# Fitting a Nanobody to the Helical Face of an Asp23/Gls24 Protein

A site that mixes hydrophobic and charged groups poses a double problem: a binder must cover the nonpolar surface without leaving polar atoms buried and unpaired. The target here, an Asp23/Gls24 family envelope stress response protein from Eubacteriales, presented such a site along its helices. All structures and binding outcomes below were computed predictions, and none was measured experimentally.

Target sequence: MDVQNTIGGSLQISTDVLAKIARLAALEVGGVAEVTTGNGQNVRRLLSRTGLQKPVSVSLEDGVAAVTVHLTASYGQKIMPLCEKVQENVKQTIQNMTGITVSRVDVLVVGLAQPEAQD

Starting nanobody (VHH): QVQLVESGGGLVQAGGSLRLSCAASGFTSSNYATHWYRQAPGKEREWVAAILNFADWTHYADSVKGRFTISRDNAKNTVYLQMNSLKPEDTAVYYCNVAGRIVPSGESDYWGQGTQVTVSS

Backbone model:
Amino acid sequence: MDVQNTIGGSLQISTDVLAKIARLAALEVGGVAEVTTGNGQNVRRLLSRTGLQKPVSVSLEDGVAAVTVHLTASYGQKIMPLCEKVQENVKQTIQNMTGITVSRVDVLVVGLAQPEAQD
Amino acid sequence: QVQLVESGGGLVQAGGSLRLSCAASGFTSSNYATHWYRQAPGKEREWVAAILNFADWTHYADSVKGRFTISRDNAKNTVYLQMNSLKPEDTAVYYCNVAGRIVPSGESDYWGQGTQVTVSS
């Protein structure tokens, strides 16, 4: 309960601003390589034309945010601990900067950044 | 070393205006929010306004909405609080606070020393 330091007032914030905060917070976590759907520029252009997934999406319902983040992990990362750190940092950052309650952060690891797995 | 320094407080008649400044130094990232809080004698600290350093978003407490405006000048690493139509109830020490993802080790808050605003009736 934040009685003394509560951010108050009638809050208006776009989901685009919240997505920007979430992207920055995810990138801050060590072991996160990119916040992306994991594909090259050509596939990303196709997804944009069809209205498919952004790397970060945010919904607001009754003033409570739910966030989905797509990311690639650096090689050698333990995926579950990485995802937990991203979830916590995204949630805390949004709440600290804006006062908006975050009910859920879903983290989707869509690939590994390096090294390539080629023989 | 991180520092926040408030300035611009003073004594003003009711209905008057003041502009507070919060100068920030020593931060290694611009990915933060700046908040203004205030604390009157014998009262708990109260949130006043917020601005993001990296996006176009501001937010105000209902008690100051329409009278106060928060703004920033990133070239000077400074956030301003323009206070118009001041009331005796606005009398307090005003603090700037930087919050967000600055320090992932659990330390997330930096506070200035405060600047006194006194509004006489």
């Amino acid at each position: 309960m934040d009685v003394q330091n509560t951010i108050g007032g009638s809050l208006q914030i776009s989901t685009d601003v919240l997505a920007k905060i979430a992207r920055l917070a995810a990138l801050e976590v060590g072991g996160v390589a990119e916040v992306t759907t994991g594909n090259g520029q050509n596939v990303r252009r196709l997804l944009s034309r069809t209205g498919l997934q952004k790397p970060v999406s945010v919904s607001l319902e009754d003033g409570v945010a739910a966030v989905t983040v797509h990311l690639t992990a650096s090689y050698g990362q333990k995926i579950m601990p990485l995802c937990e750190k991203v979830q916590e940092n995204v949630k805390q950052t949004i709440q600290n900067m804006t006062g908006i309650t975050v009910s859920r952060v879903d983290v989707l690891v869509v690939g590994l950044a390096q090294p390539e797995a080629q023989d | 070393q991180v520092q926040l320094v408030e300035s611009g407080g003073g004594l003003v008649q009711a209905g008057g205006s003041l502009r507070l400044s919060c100068a920030a130094s020593g931060f290694t990232s611009s990915n933060y929010a700046t908040h203004w809080y205030r604390q009157a004698p014998g009262k708990e600290r109260e949130w006043v306004a917020a601005i993001l350093n990296f996006a176009d978003w501001t937010h105000y407490a209902d008690s100051v909405k329409g009278r106060f405006t928060i703004s920033r000048d990133n070239a000077k690493n400074t956030v301003y609080l323009q206070m118009n139509s001041l009331k005796p109830e606005d009398t307090a020490v005003y603090y700037c606070n930087v919050a967000g993802r600055i320090v992932p080790s659990g330390e997330s808050d930096y506070w200035g020393q405060g600047t006194q605003v006194t509004v006489s009736s």

Residues are numbered sequentially along each chain, without an antibody scheme. Initially, binder N31, A33, L52 and F54 together covered target I21, L24 and M97, while binder H35, W57 and H59 hydrogen-bonded to the target backbone. Each step mutated the best design so far, so mutated positions always belong to the binder.

## Step 1. N31S+Y32I+A99G

In CDR1, N31 rested against target L24 and Y32 grazed target M97, while A99 in CDR3 brushed target N96 and M97. The combination seemed to diminish predicted affinity greatly. No reliable pose emerged, and the variant was discarded. Smaller side chains may have loosened the loops, though no single mutation could be blamed.

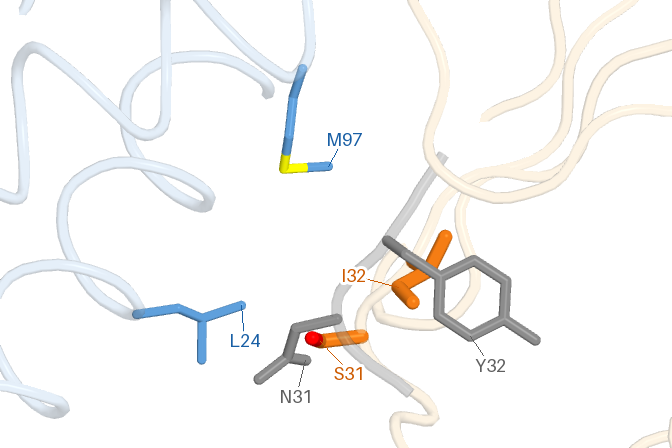
Y32I and N31S beside target L24 and M97, with old side chains gray, new ones orange and target residues blue. Each close-up shows one of several predicted models, with close polar atoms joined by dashes; the text goes by what most predictions agree on, which may be fewer bonds.

## Step 2. G100L+R101P

In CDR3, G100 lightly touched target N96 and M97, and R101 lay against target E28. The effect on modelled binding was favorable, and both mutations were carried forward. L100 only grazed target M97, but P101 fitted against target L24, E28 and M97. Proline's compact nonpolar ring plausibly suited this patch, and either mutation could have stiffened the loop.

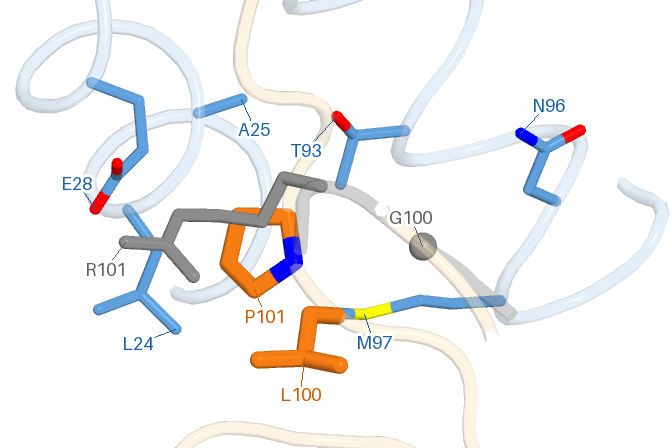
R101P and G100L near target L24, E28 and M97.

## Step 3. Y32W+A33K

Both CDR1 residues met target M97, Y32 marginally and A33 closely. In silico, the variant's affinity fell far below that of the best design so far. It could not be placed with confidence. A long, charged lysine probably fitted poorly against methionine, although the larger tryptophan may also have interfered.

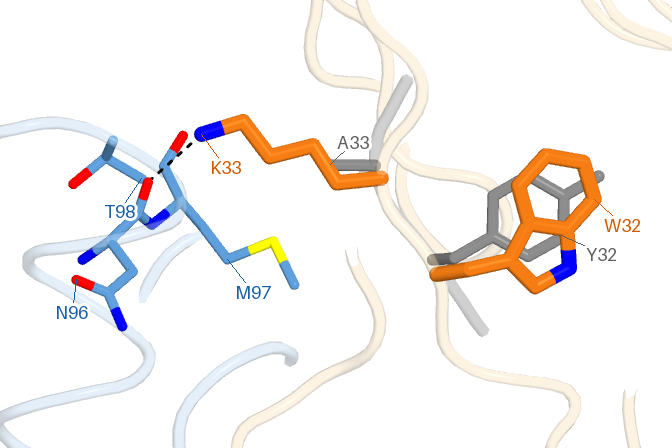
A33K and Y32W near target N96, M97 and T98.

## Step 4. Y32T+L52F+P104I

Y32 grazed target M97, L52 in CDR2 sat against target I21 and M97, and P104 in CDR3 had no persistent partner. These mutations appeared to reduce predicted affinity sharply, leaving no dependable pose. Phenylalanine preserved hydrophobicity at position 52, so its shape may have been the difficulty, but the other changes remained equally possible causes.

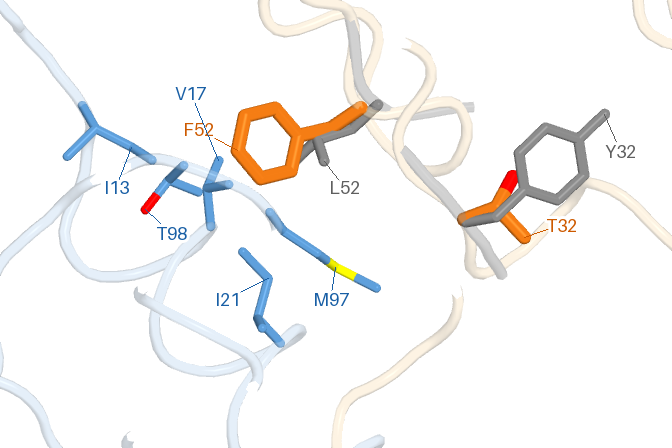
L52F and Y32T overlaid on the earlier pose, near target I13, V17, I21 and M97.

## Step 5. Y32L+I102T

Both residues made only faint contacts, Y32 with target M97 and I102 in CDR3 with target E28, N89 and T93. The effect on computed binding was severely detrimental. The pose became uncertain, which such faint contacts hardly explained. Every variant lacking Y32 had fared badly, suggesting that it supported the loop, although it was never mutated alone.

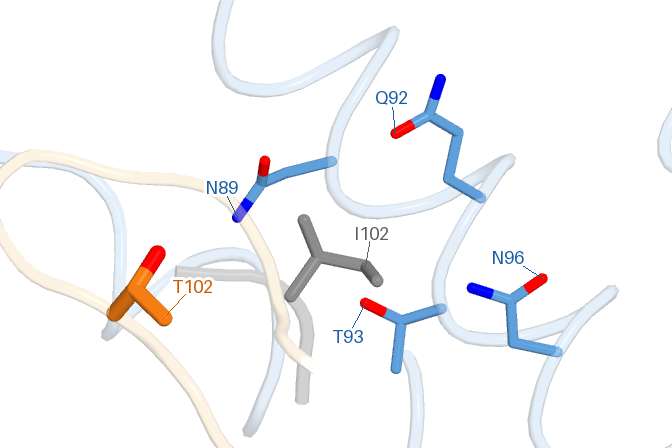
I102T overlaid on the earlier pose, near target N89, Q92, T93 and N96.

## Step 6. N31F+H59W

N31 contacted target L24, while H59 in CDR2 lay against target L11 and hydrogen-bonded to the backbone of target G8. Modelled affinity declined relative to the best design so far.

F31 nevertheless spread across target I21, L24, A25, E28, T93 and M97, and W59 met target I7 and T98 without the former hydrogen bond. Binder P101 exchanged target M97 for T93, and binder V103 gained target V29. The lost bond or the shifted CDR3 may have outweighed the added hydrophobic contact.

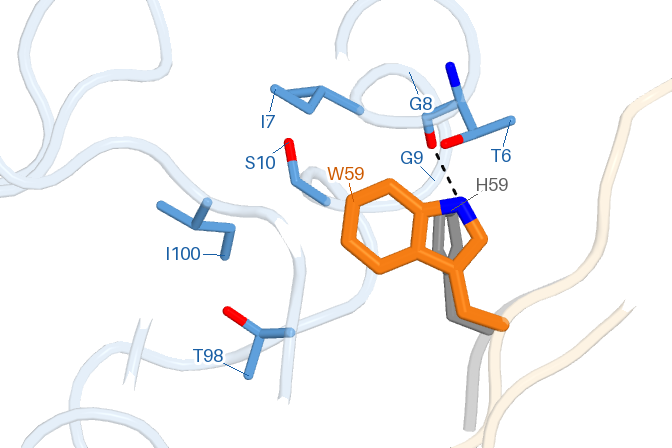
H59W near target I7, G8, S10 and T98.

## Step 7. P101Y+I102E+P104Y

Within CDR3, P101 covered target L24, E28 and M97, I102 brushed target E28, N89 and T93, and P104 lacked a steady contact. The set seemed to weaken predicted affinity greatly, and no trustworthy complex resulted. Tyrosine may have crowded the proline site, and the new glutamate may have repelled target E28.

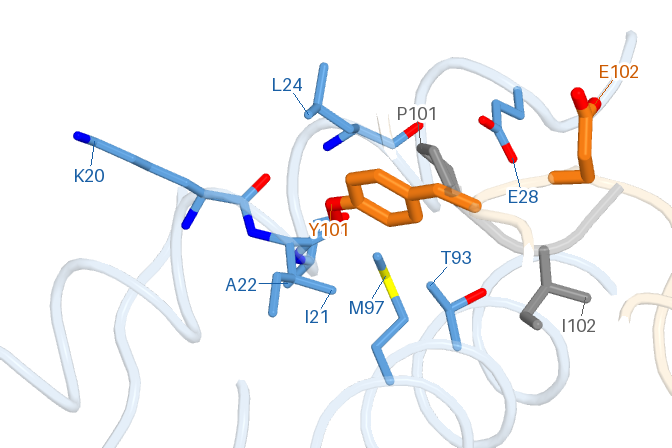
P101Y and I102E near target L24, E28, T93 and M97.

## Step 8. L100F+P101R

L100 only skimmed target M97, whereas P101 pressed against target L24, E28 and M97. The predicted effect on binding was strongly unfavorable, with no well-defined pose. The starting design had accommodated R101 beside G100, so arginine alone was an incomplete explanation. The loop perhaps could not absorb both a bulky phenylalanine and the loss of proline.

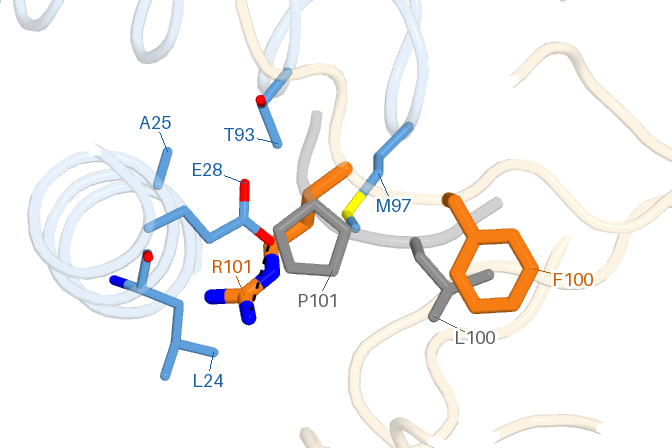
P101R and L100F near target L24, E28 and M97.

## Step 9. I102V+P104T

I102 lay at the edge of contact with target E28, N89 and T93, and P104 had no regular partner. In silico, affinity improved over the best design so far, and both mutations were retained. V102 kept the same light contacts, while T104 just reached target N89. These differences explained little, though a smaller nonpolar residue and a freer backbone may have helped CDR3 settle.

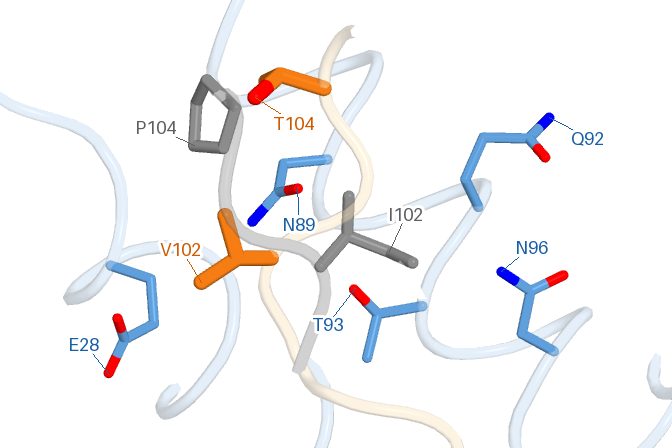
I102V and P104T near target E28, N89, Q92 and T93.

## Step 10. L100F+P101E+V103S

L100 now grazed target T93 and M97, P101 rested on target E28 and M97, and V103 made a backbone hydrogen bond to target N89. The mutations appeared to lower computed affinity steeply. No credible pose remained. Glutamate at position 101 would have faced a like charge on target E28, a plausible penalty that could not be separated from the other changes.

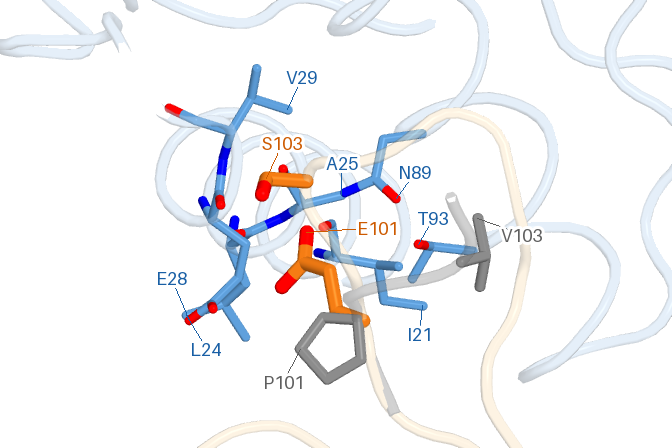
P101E and V103S overlaid on the earlier pose, near target L24, E28, N89 and T93.

## Step 11. S30N+S105G

Neither S30 in CDR1 nor S105 in CDR3 touched the target consistently. The effect on predicted binding was about neutral, and the pair was not adopted. N30 and G105 likewise found no steady partners, which probably accounted for the indifference.

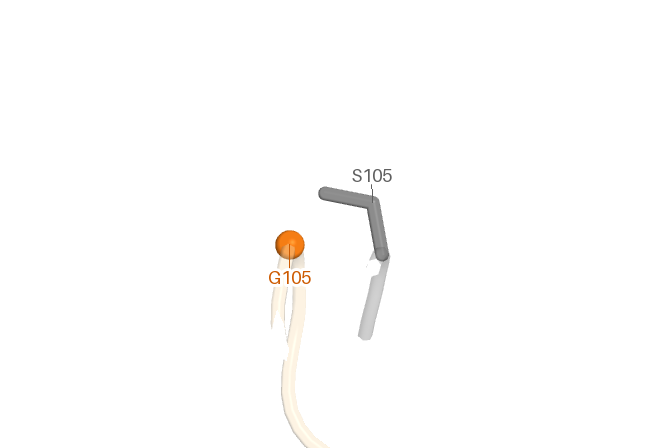
S105G with the old binder overlaid on the new pose and no target residue close enough to draw.

## Step 12. S30N+S105G+G106R

The same pair was joined by a mutation of G106, another CDR3 residue without a lasting target contact. Modelled affinity rose above that of the best design so far, and all three mutations were kept.

R106 formed a salt bridge with target E28, while N30 and G105 stayed unengaged. Binder A55 lost its packing against target V17, and binder V103 its backbone bond to target N89. Because the pair alone had been neutral, the gain pointed to G106R, whose long cationic side chain could reach the carboxylate.

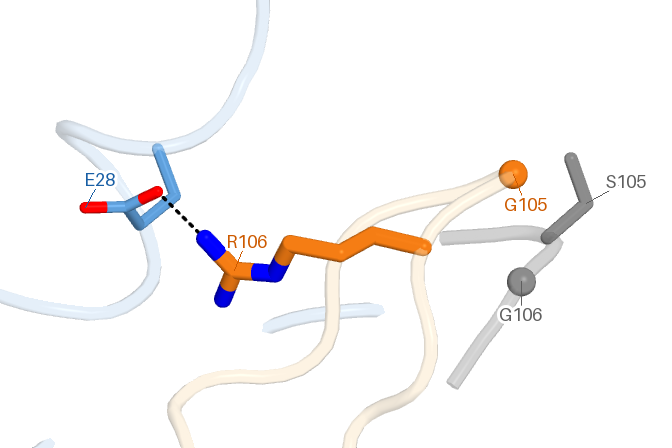
G106R and S105G with target E28, the old binder overlaid on the new pose.

## Step 13. N31V+H35N+L52Q

N31 touched target L24, H35 in CDR1 hydrogen-bonded to the backbone of target N96 and M97, and L52 covered target I21 and M97. The combination seemed to diminish predicted affinity drastically, and its placement was unreliable. Asparagine may have been too short to preserve the histidine's bonds, and glutamine too polar for the leucine's site.

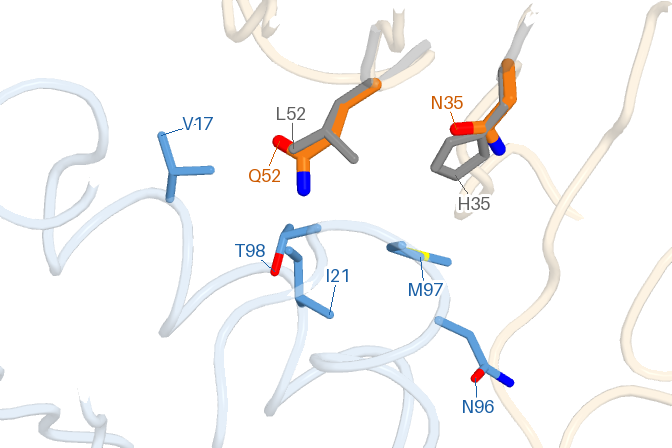
L52Q and H35N overlaid on the earlier pose, near target I21, N96 and M97.

## Step 14. H35T+A55G+P101V

H35 held the backbone of target N96 and M97, A55 in CDR2 brushed target V17 and K20, and P101 met target E28 and M97. The computed effect on binding was highly detrimental, and no convincing pose was found. Threonine probably could not span the hydrogen-bonding distance, while the other mutations may have made both loops more flexible.

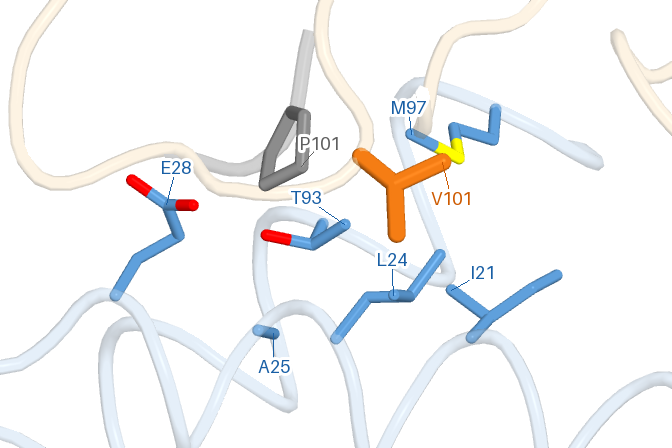
P101V overlaid on the earlier pose, near target L24, E28 and M97.

## Step 15. W57K+P101L

W57 in CDR2 hydrogen-bonded to the backbone of target Q12 and lay against target I13 and T98, while P101 contacted target E28 and M97. In silico, affinity dropped far below that of the best design so far. The complex had no dependable geometry. Lysine lacked the flat indole surface and leucine lacked proline's backbone constraint, and either loss could have mattered.

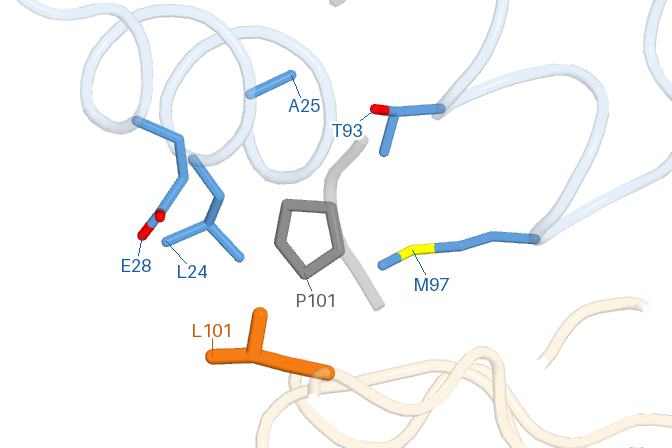
P101L overlaid on the earlier pose, near target L24, E28, T93 and M97.

## Step 16. W57N+V103R

W57 engaged target Q12, I13 and T98, and V103 leaned on target E28. The pair appeared to reduce predicted affinity greatly and was discarded.

R103 formed a salt bridge with target E28, but N57 merely grazed target V17. Binder H35 also lost its bond to target N96, and binder L52 its packing against target I21 and M97. Removing tryptophan may have unseated the central interface beyond what a new charge pair could repay, although arginine could have contributed to the shift.

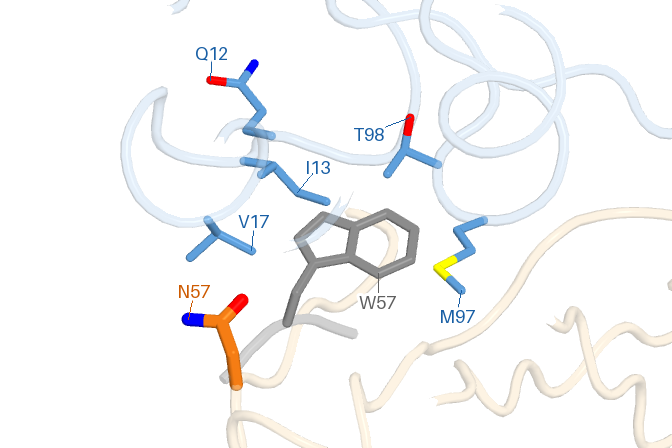
W57N near target Q12, I13, V17 and T98.

## The final design and the preferences of the site

The best design overall came from step 12 and carried S30N+G100L+R101P+I102V+P104T+S105G+G106R. Its predicted binding was far better than the starting nanobody's, and its interface was confidently modelled.

Final sequence: QVQLVESGGGLVQAGGSLRLSCAASGFTSNNYATHWYRQAPGKEREWVAAILNFADWTHYADSVKGRFTISRDNAKNTVYLQMNSLKPEDTAVYYCNVALPVVTGRESDYWGQGTQVTVSS

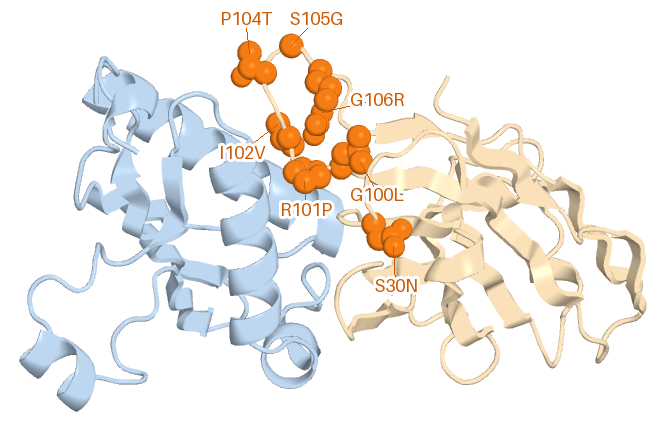
The final complex, with the target pale blue, the binder pale orange and side chains that differ from the start as orange spheres.

The predictions favored a closely fitted, largely nonpolar cover over target I21, L24 and M97, supplied by the binder's small A33, aliphatic L52, aromatic F54 and compact P101. Beside it, they favored rings able to hydrogen-bond to the target backbone, as H35 and W57 did. In CDR3, the preferred design placed V102 against target Q92 and T93, with backbone hydrogen bonds to target N89 and T93, and V103 against target E28. The clearest individual gain came from R106 pairing with that glutamate.

The predictions disfavored variants that replaced Y32, H35, L52, W57 or P101, put charge at position 33, or made position 102 polar, although all these warnings rested on combined mutations. Extra hydrophobic contact or another salt bridge did not suffice when established contacts were lost. Overall, the models favored preserving the central fit and approaching target E28 with a positive side chain from its margin.